Side-chain replacements in a minibinder for flavodoxin WrbA

The surface this binder covers on multimeric flavodoxin WrbA, from Actinomycetota, comprises the target's C-terminal helix, a neighbouring loop and an acidic stretch nearer the N-terminus. The 73-residue binder meets it mainly through helix 3, with a small contribution from helix 1. All structures and binding changes here are computed predictions, not observations.

Target sequence: MARLLIVHHSPMDSVRRLTDAVVAGVTHPDLEGAVEAVRRPALEATAADVLASDAVVCVTPVNFGYMSGALKHFFDSSFRALEDTTANLPYAAVIKGTTDADGAVRALEAIATGMRWRRVVPPVVLEGPVDDDAVAATIELAATVAATIA

Starting binder, our first working design: GVNDEDREELERLLRRFTNSDDLDEELALAPKIREVAARIQSDPDFPGDPGARRLVFRALATVKFRLRAAAEQ

Backbone model:
């Protein structure tokens, strides 16, 4: 069974809704249980979690024009173990801010490039409230990543 | 088992589709992927070939969700 790792920092209900939407996409009924969702808070996620997984989805708020410190810590602490061992790993990102997500988008793209991870689908970038359309887009993003490893 | 040439073609098309950064290319590949998947599904050996079943499932699910995700963006 393929495994999709969800590395998330979800400090508030709006971001938790998006993390839950990622789980719903990975466990989408049309995937027929082919992919297991593995949730790891970014402060608890490790390189071993990534190495045991077939794909990664990252979920982060925008904090001070950047990704959360928790997600940055995950990357900083795992980079050496992953940089030469996870080339072409499928990934995608979900980024929730209010008005200034560009810095977080660019930072995650730079990290994924350094890891040689493969972006499966453009990120979901929200600069406003989490509505039904945002949840649907997040479900479709996660289902797409999951389908590539099903 | 299922025809090896069709299986290899579907694998190549799917690899090209998943590695593409160009939606126009993905849209052009989707009908080709569906056509080869349909040929594999029509092979009498398909129901008894778990590898072919998994390959067809992955290919059709990937195209479906990728194009739905593009429509939501």
């Amino acid at each position: 069974m393929a495994r999709l790792l969800i590395v998330h920092h979800s400090p508030m209900d709006s971001v938790r809704r998006l993390t839950d939407a990622v789980v719903a996409g990975v466990t989408h009924p049309d995937l027929e249980g082919a992919v297991e969702a593995v949730r790891r808070p970014a402060l608890e996620a490790t390189a071993a979690d990534v190495l045991a997984s077939d794909a990664v989805v990252c979920v982060t708020p925008v904090n001070f024009g950047y990704m959360s410190g928790a997600l940055k810590h995950f990357f900083d602490s795992s980079f050496r173990a992953l940089e030469d061992t996870t080339a072409n790993l499928p990934y995608a990102a979900v980024i929730k801010g209010t008005t200034d997500a560009d810095g977080a988008v660019r930072a995650l793209e730079a990290i994924a490039t350094g890891m040689r991870w493969r972006r499966v689908v453009p990120p979901v970038v929200l600069e406003g409230p989490v509505d039904d359309d945002a949840v649907a887009a997040t479900i479709e993003l996660a289902a797409t990543v999951a389908a590539t490893i099903a | 088992g299922v025809n090896d040439e069709d299986r290899e073609e579907l694998e190549r098309l799917l690899r090209r589709f998943t590695n593409s950064d160009d939606l126009d290319e993905e849209l052009a590949l989707a009908p080709k992927i569906r056509e080869v998947a349909a040929r594999i599904q029509s092979d009498p050996d398909f129901p008894g070939d778990p590898g072919a079943r998994r390959l067809v499932f992955r290919a059709l699910a990937t195209v479906k969700f990728r194009l739905r995700a593009a429509a939501e963006q």

What is the predicted impact of p.Arg66Lys on binding strength?

Prediction: it falls sharply. Arg66, on binder helix 3, rests against target Val121 and Thr144. Lysine keeps the charge but lacks the broad guanidinium group, and the variant cannot be placed reliably on the target.

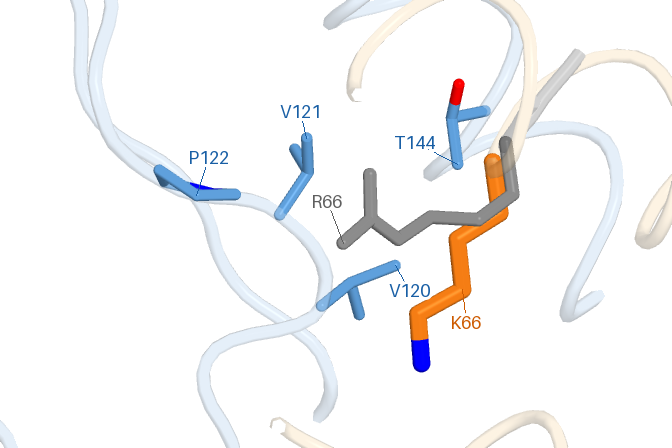
Close-up of p.Arg66Lys on the earlier pose, with the old side chain gray, the new one orange, and target Val120, Val121, Pro122 and Thr144 blue. Dashes in these pictures mark polar contacts in a single prediction; the description keeps to bonds found in a majority of the models.

True or false: is p.Gln73Phe expected to weaken binding?

Prediction: true, and greatly. The binder's terminal Gln73 only brushes target Pro123 and Val124, yet phenylalanine leaves no dependable binding arrangement. Such faint contacts do not explain the loss.

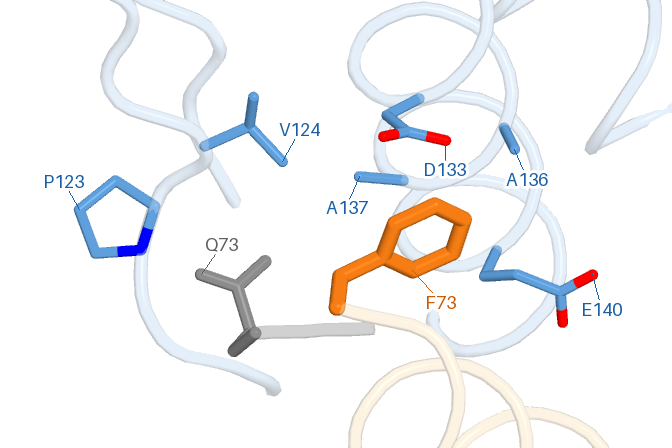
p.Gln73Phe near target Pro123, Val124, Asp133 and Glu140.

Could you say whether p.Asn19Tyr is favourable for modelled binding?

Prediction: yes, highly favourable. On binder helix 1, Asn19 merely grazes target Arg118, whereas tyrosine lies against Arg118 and Val120 and hydrogen-bonds to the Asn88 backbone. The ring probably covers surface that asparagine cannot reach. Binder Thr18 also trades its backbone hydrogen bond to target Arg118 for contact with Val120 and Thr148. This variant becomes the working design.

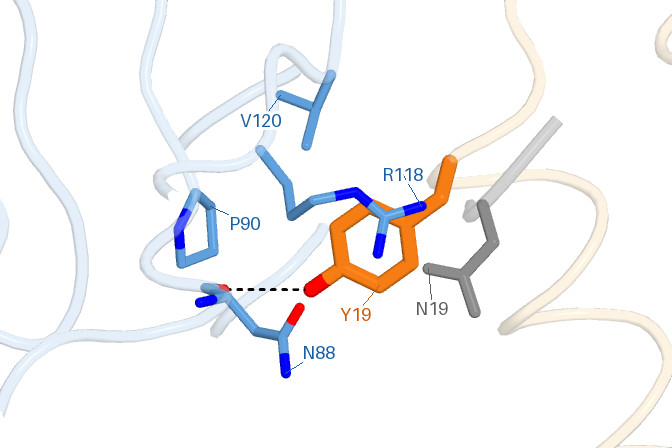
p.Asn19Tyr with target Asn88, Pro90, Arg118 and Val120.

With binder Tyr19 in place, is the p.Arg66Lys variant expected to bind more tightly than the working design?

Prediction: no, much less tightly. The arginine touches target Val121 and Thr144, with a backbone hydrogen bond to the latter. With lysine, again no convincing complex emerges.

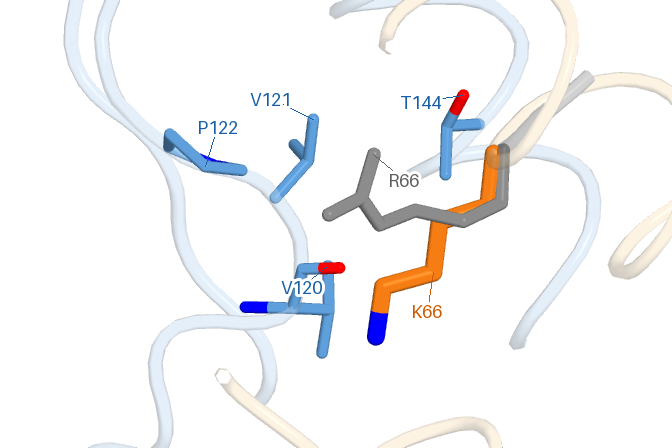
p.Arg66Lys on the earlier pose, beside target Val121 and Thr144.

How does p.Arg15Glu/p.Glu72Tyr affect computed binding strength?

Prediction: it increases. On binder helix 1, Arg15 has no steady partner, while Glu15 forms a salt bridge with target Arg118. On helix 3, Tyr72 removes a negative charge close to target Asp133 and lies along Asp133, Ala136, Ala137 and Glu140. Both replacements plausibly improve the charge match, though their shares cannot be separated. Binder Tyr19 loses its contacts with target Asn88 and Val120, but the pair is carried forward.

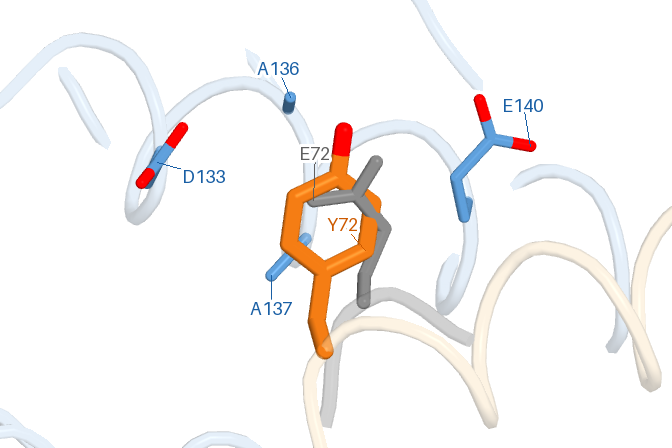
p.Glu72Tyr with target Asp133, Ala136, Ala137 and Glu140.

True or false: does p.Arg58Lys/p.Phe65His weaken predicted binding?

Prediction: true, severely. On binder helix 3, Arg58 meets target Thr148 and hydrogen-bonds to the Ala150 backbone, while binder Phe65 nestles among target His28, Asp30, Leu31, Ala143 and Thr144. The variant has no trustworthy placement. The shorter lysine, the more polar histidine or both could be responsible.

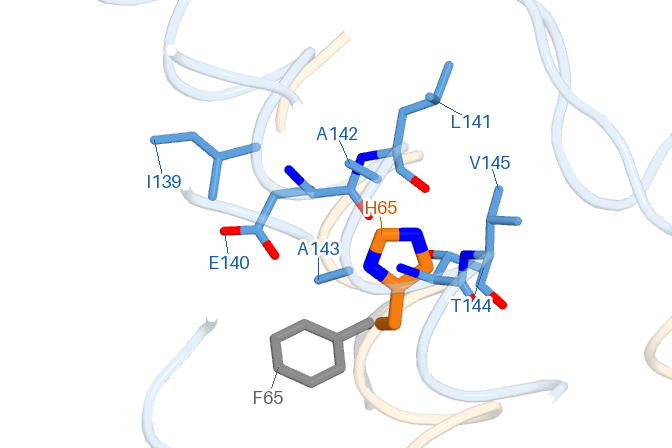
p.Phe65His on the earlier pose, beside target Glu140, Ala143 and Thr144.

Would you expect p.Tyr72Phe to be favourable for binding?

Prediction: no, strongly unfavourable. Only a hydroxyl is removed, yet the ring loses steady contact with target Asp133, Ala136, Ala137 and Glu140. Farther away, binder Thr18 leaves target Val120 and Thr148, and binder Arg54 loses its hydrogen bond to the target's Ala150 backbone. The hydroxyl may suit this partly acidic surface, although no specific hydrogen bond accounts for it.

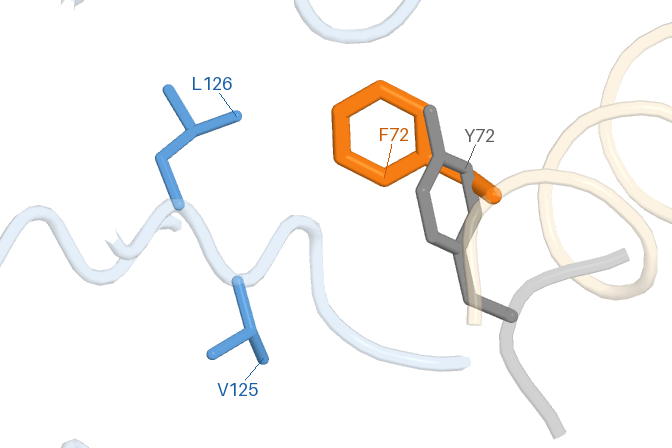
p.Tyr72Phe, with the old binder laid onto the new pose, near target Val125 and Leu126.

Is the p.Arg58Leu variant modelled to bind more tightly than the working design?

Prediction: no, far less tightly. Its position on the target becomes uncertain. Leucine's side chain cannot reproduce arginine's hydrogen bond to the target's Ala150 backbone, suggesting that hydrophobic bulk beside Thr148 is not enough.

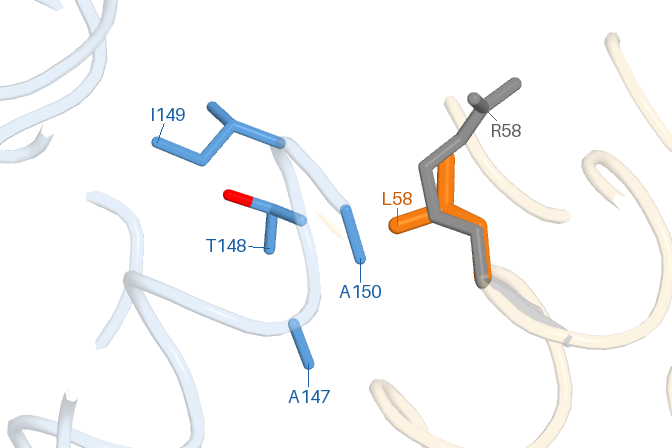
p.Arg58Leu on the earlier pose, beside target Ala147 through Ala150.

What does p.Tyr72Trp do to predicted binding strength?

Prediction: it decreases. Tryptophan covers the same target residues as tyrosine, while binder Lys64 stops nestling against target Asp30. Gains elsewhere, such as binder Tyr19 reaching target Val120, do not compensate. Perhaps the larger ring fits less comfortably.

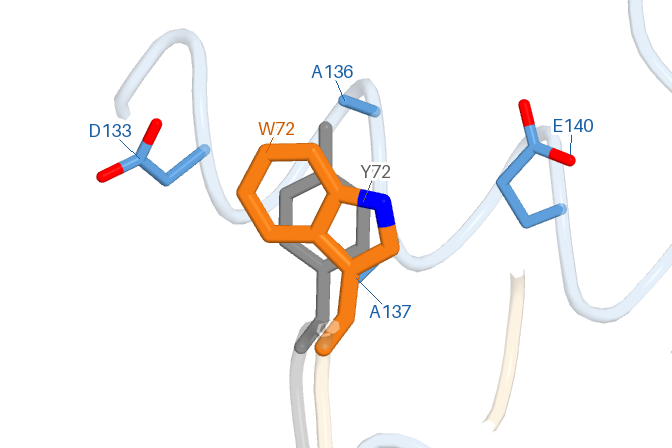
p.Tyr72Trp with target Asp133, Ala136, Ala137 and Glu140.

True or false: does p.Thr18Ile make a weaker binder in the model?

Prediction: false; binding hardly shifts. Both side chains are beta-branched, and both reach from binder helix 1 to target Val120 and Thr148, so the hydroxyl seems dispensable. The working design keeps threonine.

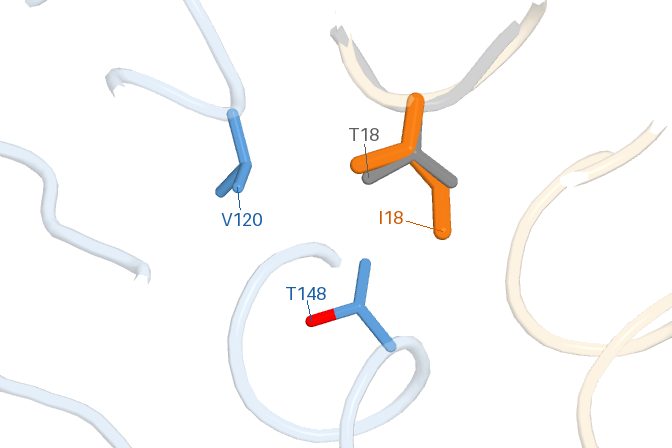
p.Thr18Ile with target Val120 and Thr148.

Could you say whether p.Arg68Asn is favourable for computed binding?

Prediction: neutral, neither helpful nor harmful. On binder helix 3, a salt bridge to target Glu140 gives way to a hydrogen bond with the same residue. An uncharged polar partner apparently suffices, but arginine stays.

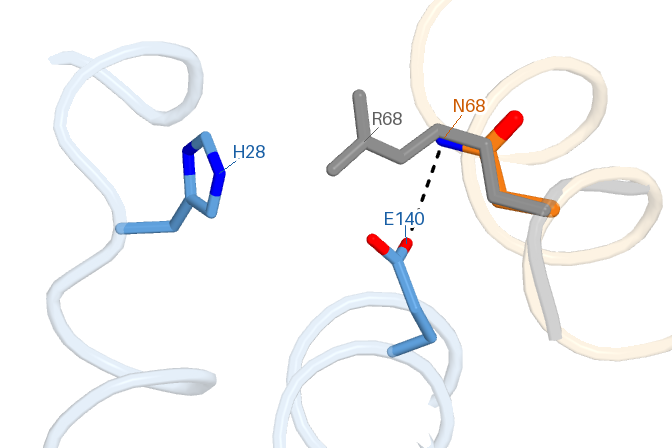
p.Arg68Asn with target His28 and Glu140.

Is the p.Phe57Leu/p.Arg66Val variant expected to bind more tightly than the working design?

Prediction: no, much less tightly. On binder helix 3, Leu57 keeps contact with target Leu31 and Glu32 but loses Ala150. Binder Val66 only skims target Thr144 and Thr148, giving up Val121 and the backbone hydrogen bond to Thr144. Both side chains shrink, and either could underlie the loss.

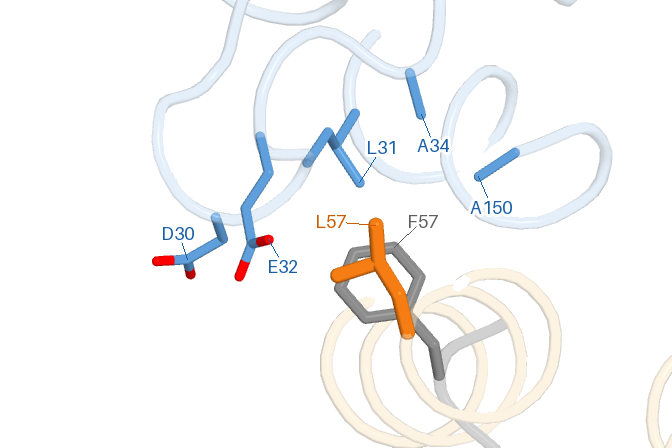
p.Phe57Leu with target Asp30, Leu31, Glu32 and Ala150.

What is the impact of p.Arg58Met/p.Arg66Val on modelled binding strength?

Prediction: it drops steeply. The variant finds no reliable seat on the target. Hydrophobic residues replace the arginines that meet target Thr148 and Ala150 on one side and Val121 and Thr144 on the other. Lost reach or charge may matter, but neither replacement can be blamed alone.

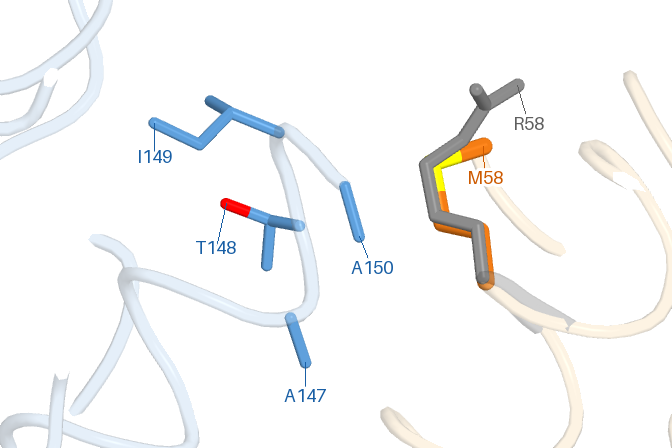
p.Arg58Met on the earlier pose, beside target Ala147 through Ala150.

True or false: is p.Tyr72Ser predicted to weaken binding?

Prediction: true, it becomes weaker. Serine reaches only target Ala137, and a new hydrogen bond from binder Gln73 to the target's Pro122 backbone does not make up the difference. A hydroxyl without the ring seems insufficient, although serine does less harm than phenylalanine.

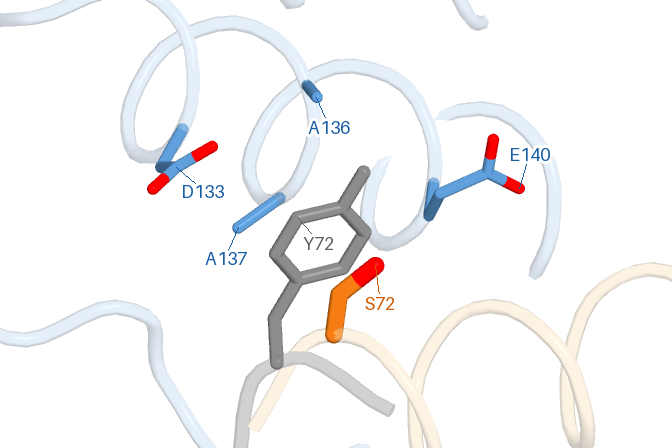
p.Tyr72Ser with target Asp133, Ala136, Ala137 and Glu140.

Would you expect p.Tyr19Trp to favour binding?

Prediction: it is about neutral. Binder Tyr19 leans on target Arg118, while tryptophan also spreads over Pro90, Arg119 and Val120. Meanwhile binder Thr18 loses target Val120, which may offset the gain. Either large aromatic appears to serve, and tyrosine remains.

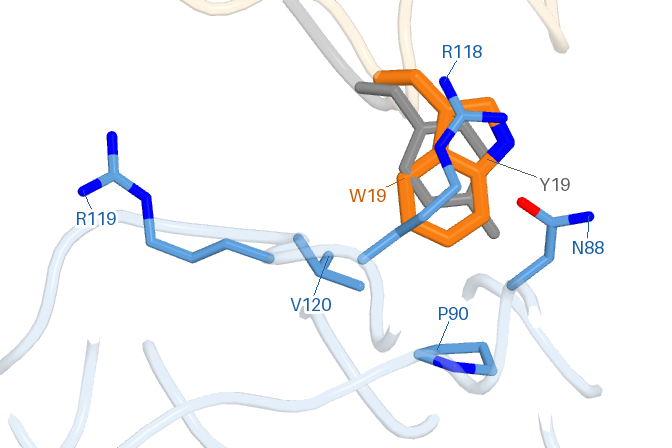
p.Tyr19Trp with target Pro90, Arg118, Arg119 and Val120.

With binder Glu15, Tyr19 and Tyr72 in place, is the p.Arg66Lys variant expected to bind more tightly than the working design?

Prediction: yes, more tightly. Lysine gives up target Val121, preserves the packing and backbone hydrogen bond with Thr144, and adds a hydrogen bond to the Val120 backbone. The same replacement fares very badly without p.Arg15Glu/p.Glu72Tyr, so that pair may steady the complex enough for lysine to make its new bond. It joins the working design.

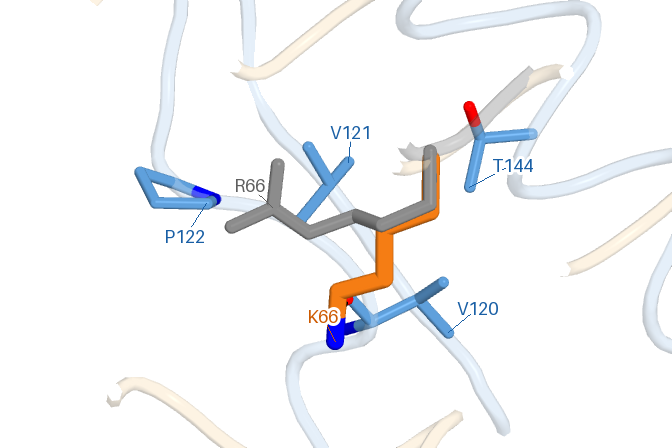
p.Arg66Lys with target Val120, Val121, Pro122 and Thr144.

How does p.Lys64Asn/p.Tyr72Arg affect predicted binding strength?

Prediction: it decreases greatly. On binder helix 3, Asn64 loses the salt bridge to target Asp30, and binder Arg72 makes no steady contact despite the acidic patch that tyrosine covers. The binder shifts, with its Arg53 now pairing with target Glu32. Either replacement may contribute, and neither is kept.

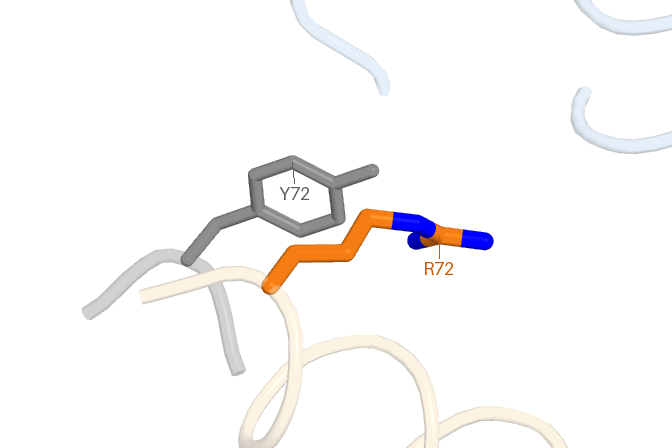
p.Tyr72Arg, with the old binder laid onto the new pose and no target residue near enough to draw.

The best design overall carries p.Arg15Glu/p.Asn19Tyr/p.Arg66Lys/p.Glu72Tyr. It is predicted to bind far better than the start, with a confidently modelled interface.

Final sequence: GVNDEDREELERLLERFTYSDDLDEELALAPKIREVAARIQSDPDFPGDPGARRLVFRALATVKFKLRAAAYQ

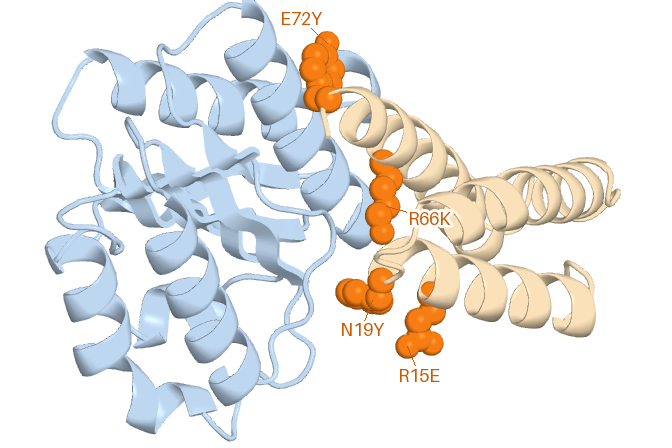
The final complex, with the target pale blue, the binder pale orange and side chains that differ from the start as orange spheres.

What, then, does this target want? Along binder helix 3, the predictions favour keeping Phe57 and Phe65 around target Leu31, Lys64 opposite target Asp30, and Arg54 and Arg58 at the target's C-terminus. Of these, only Arg58 is tested alone; the others rest on contacts or paired replacements. Binder position 72 prefers tyrosine, with both ring and hydroxyl, while position 68 accepts arginine or asparagine against target Glu140.

On binder helix 1, the predictions favour a large aromatic at 19 and accept threonine or isoleucine at 18. Binder Glu15, facing target Arg118, is favoured in combination with binder Tyr72. The predictions argue against leucine at binder position 58, phenylalanine at 73, and exchanging Tyr72 for phenylalanine, tryptophan or serine. At binder position 66 they favour a long, positive side chain, with lysine preferred only once Glu15 and Tyr72 have joined Tyr19.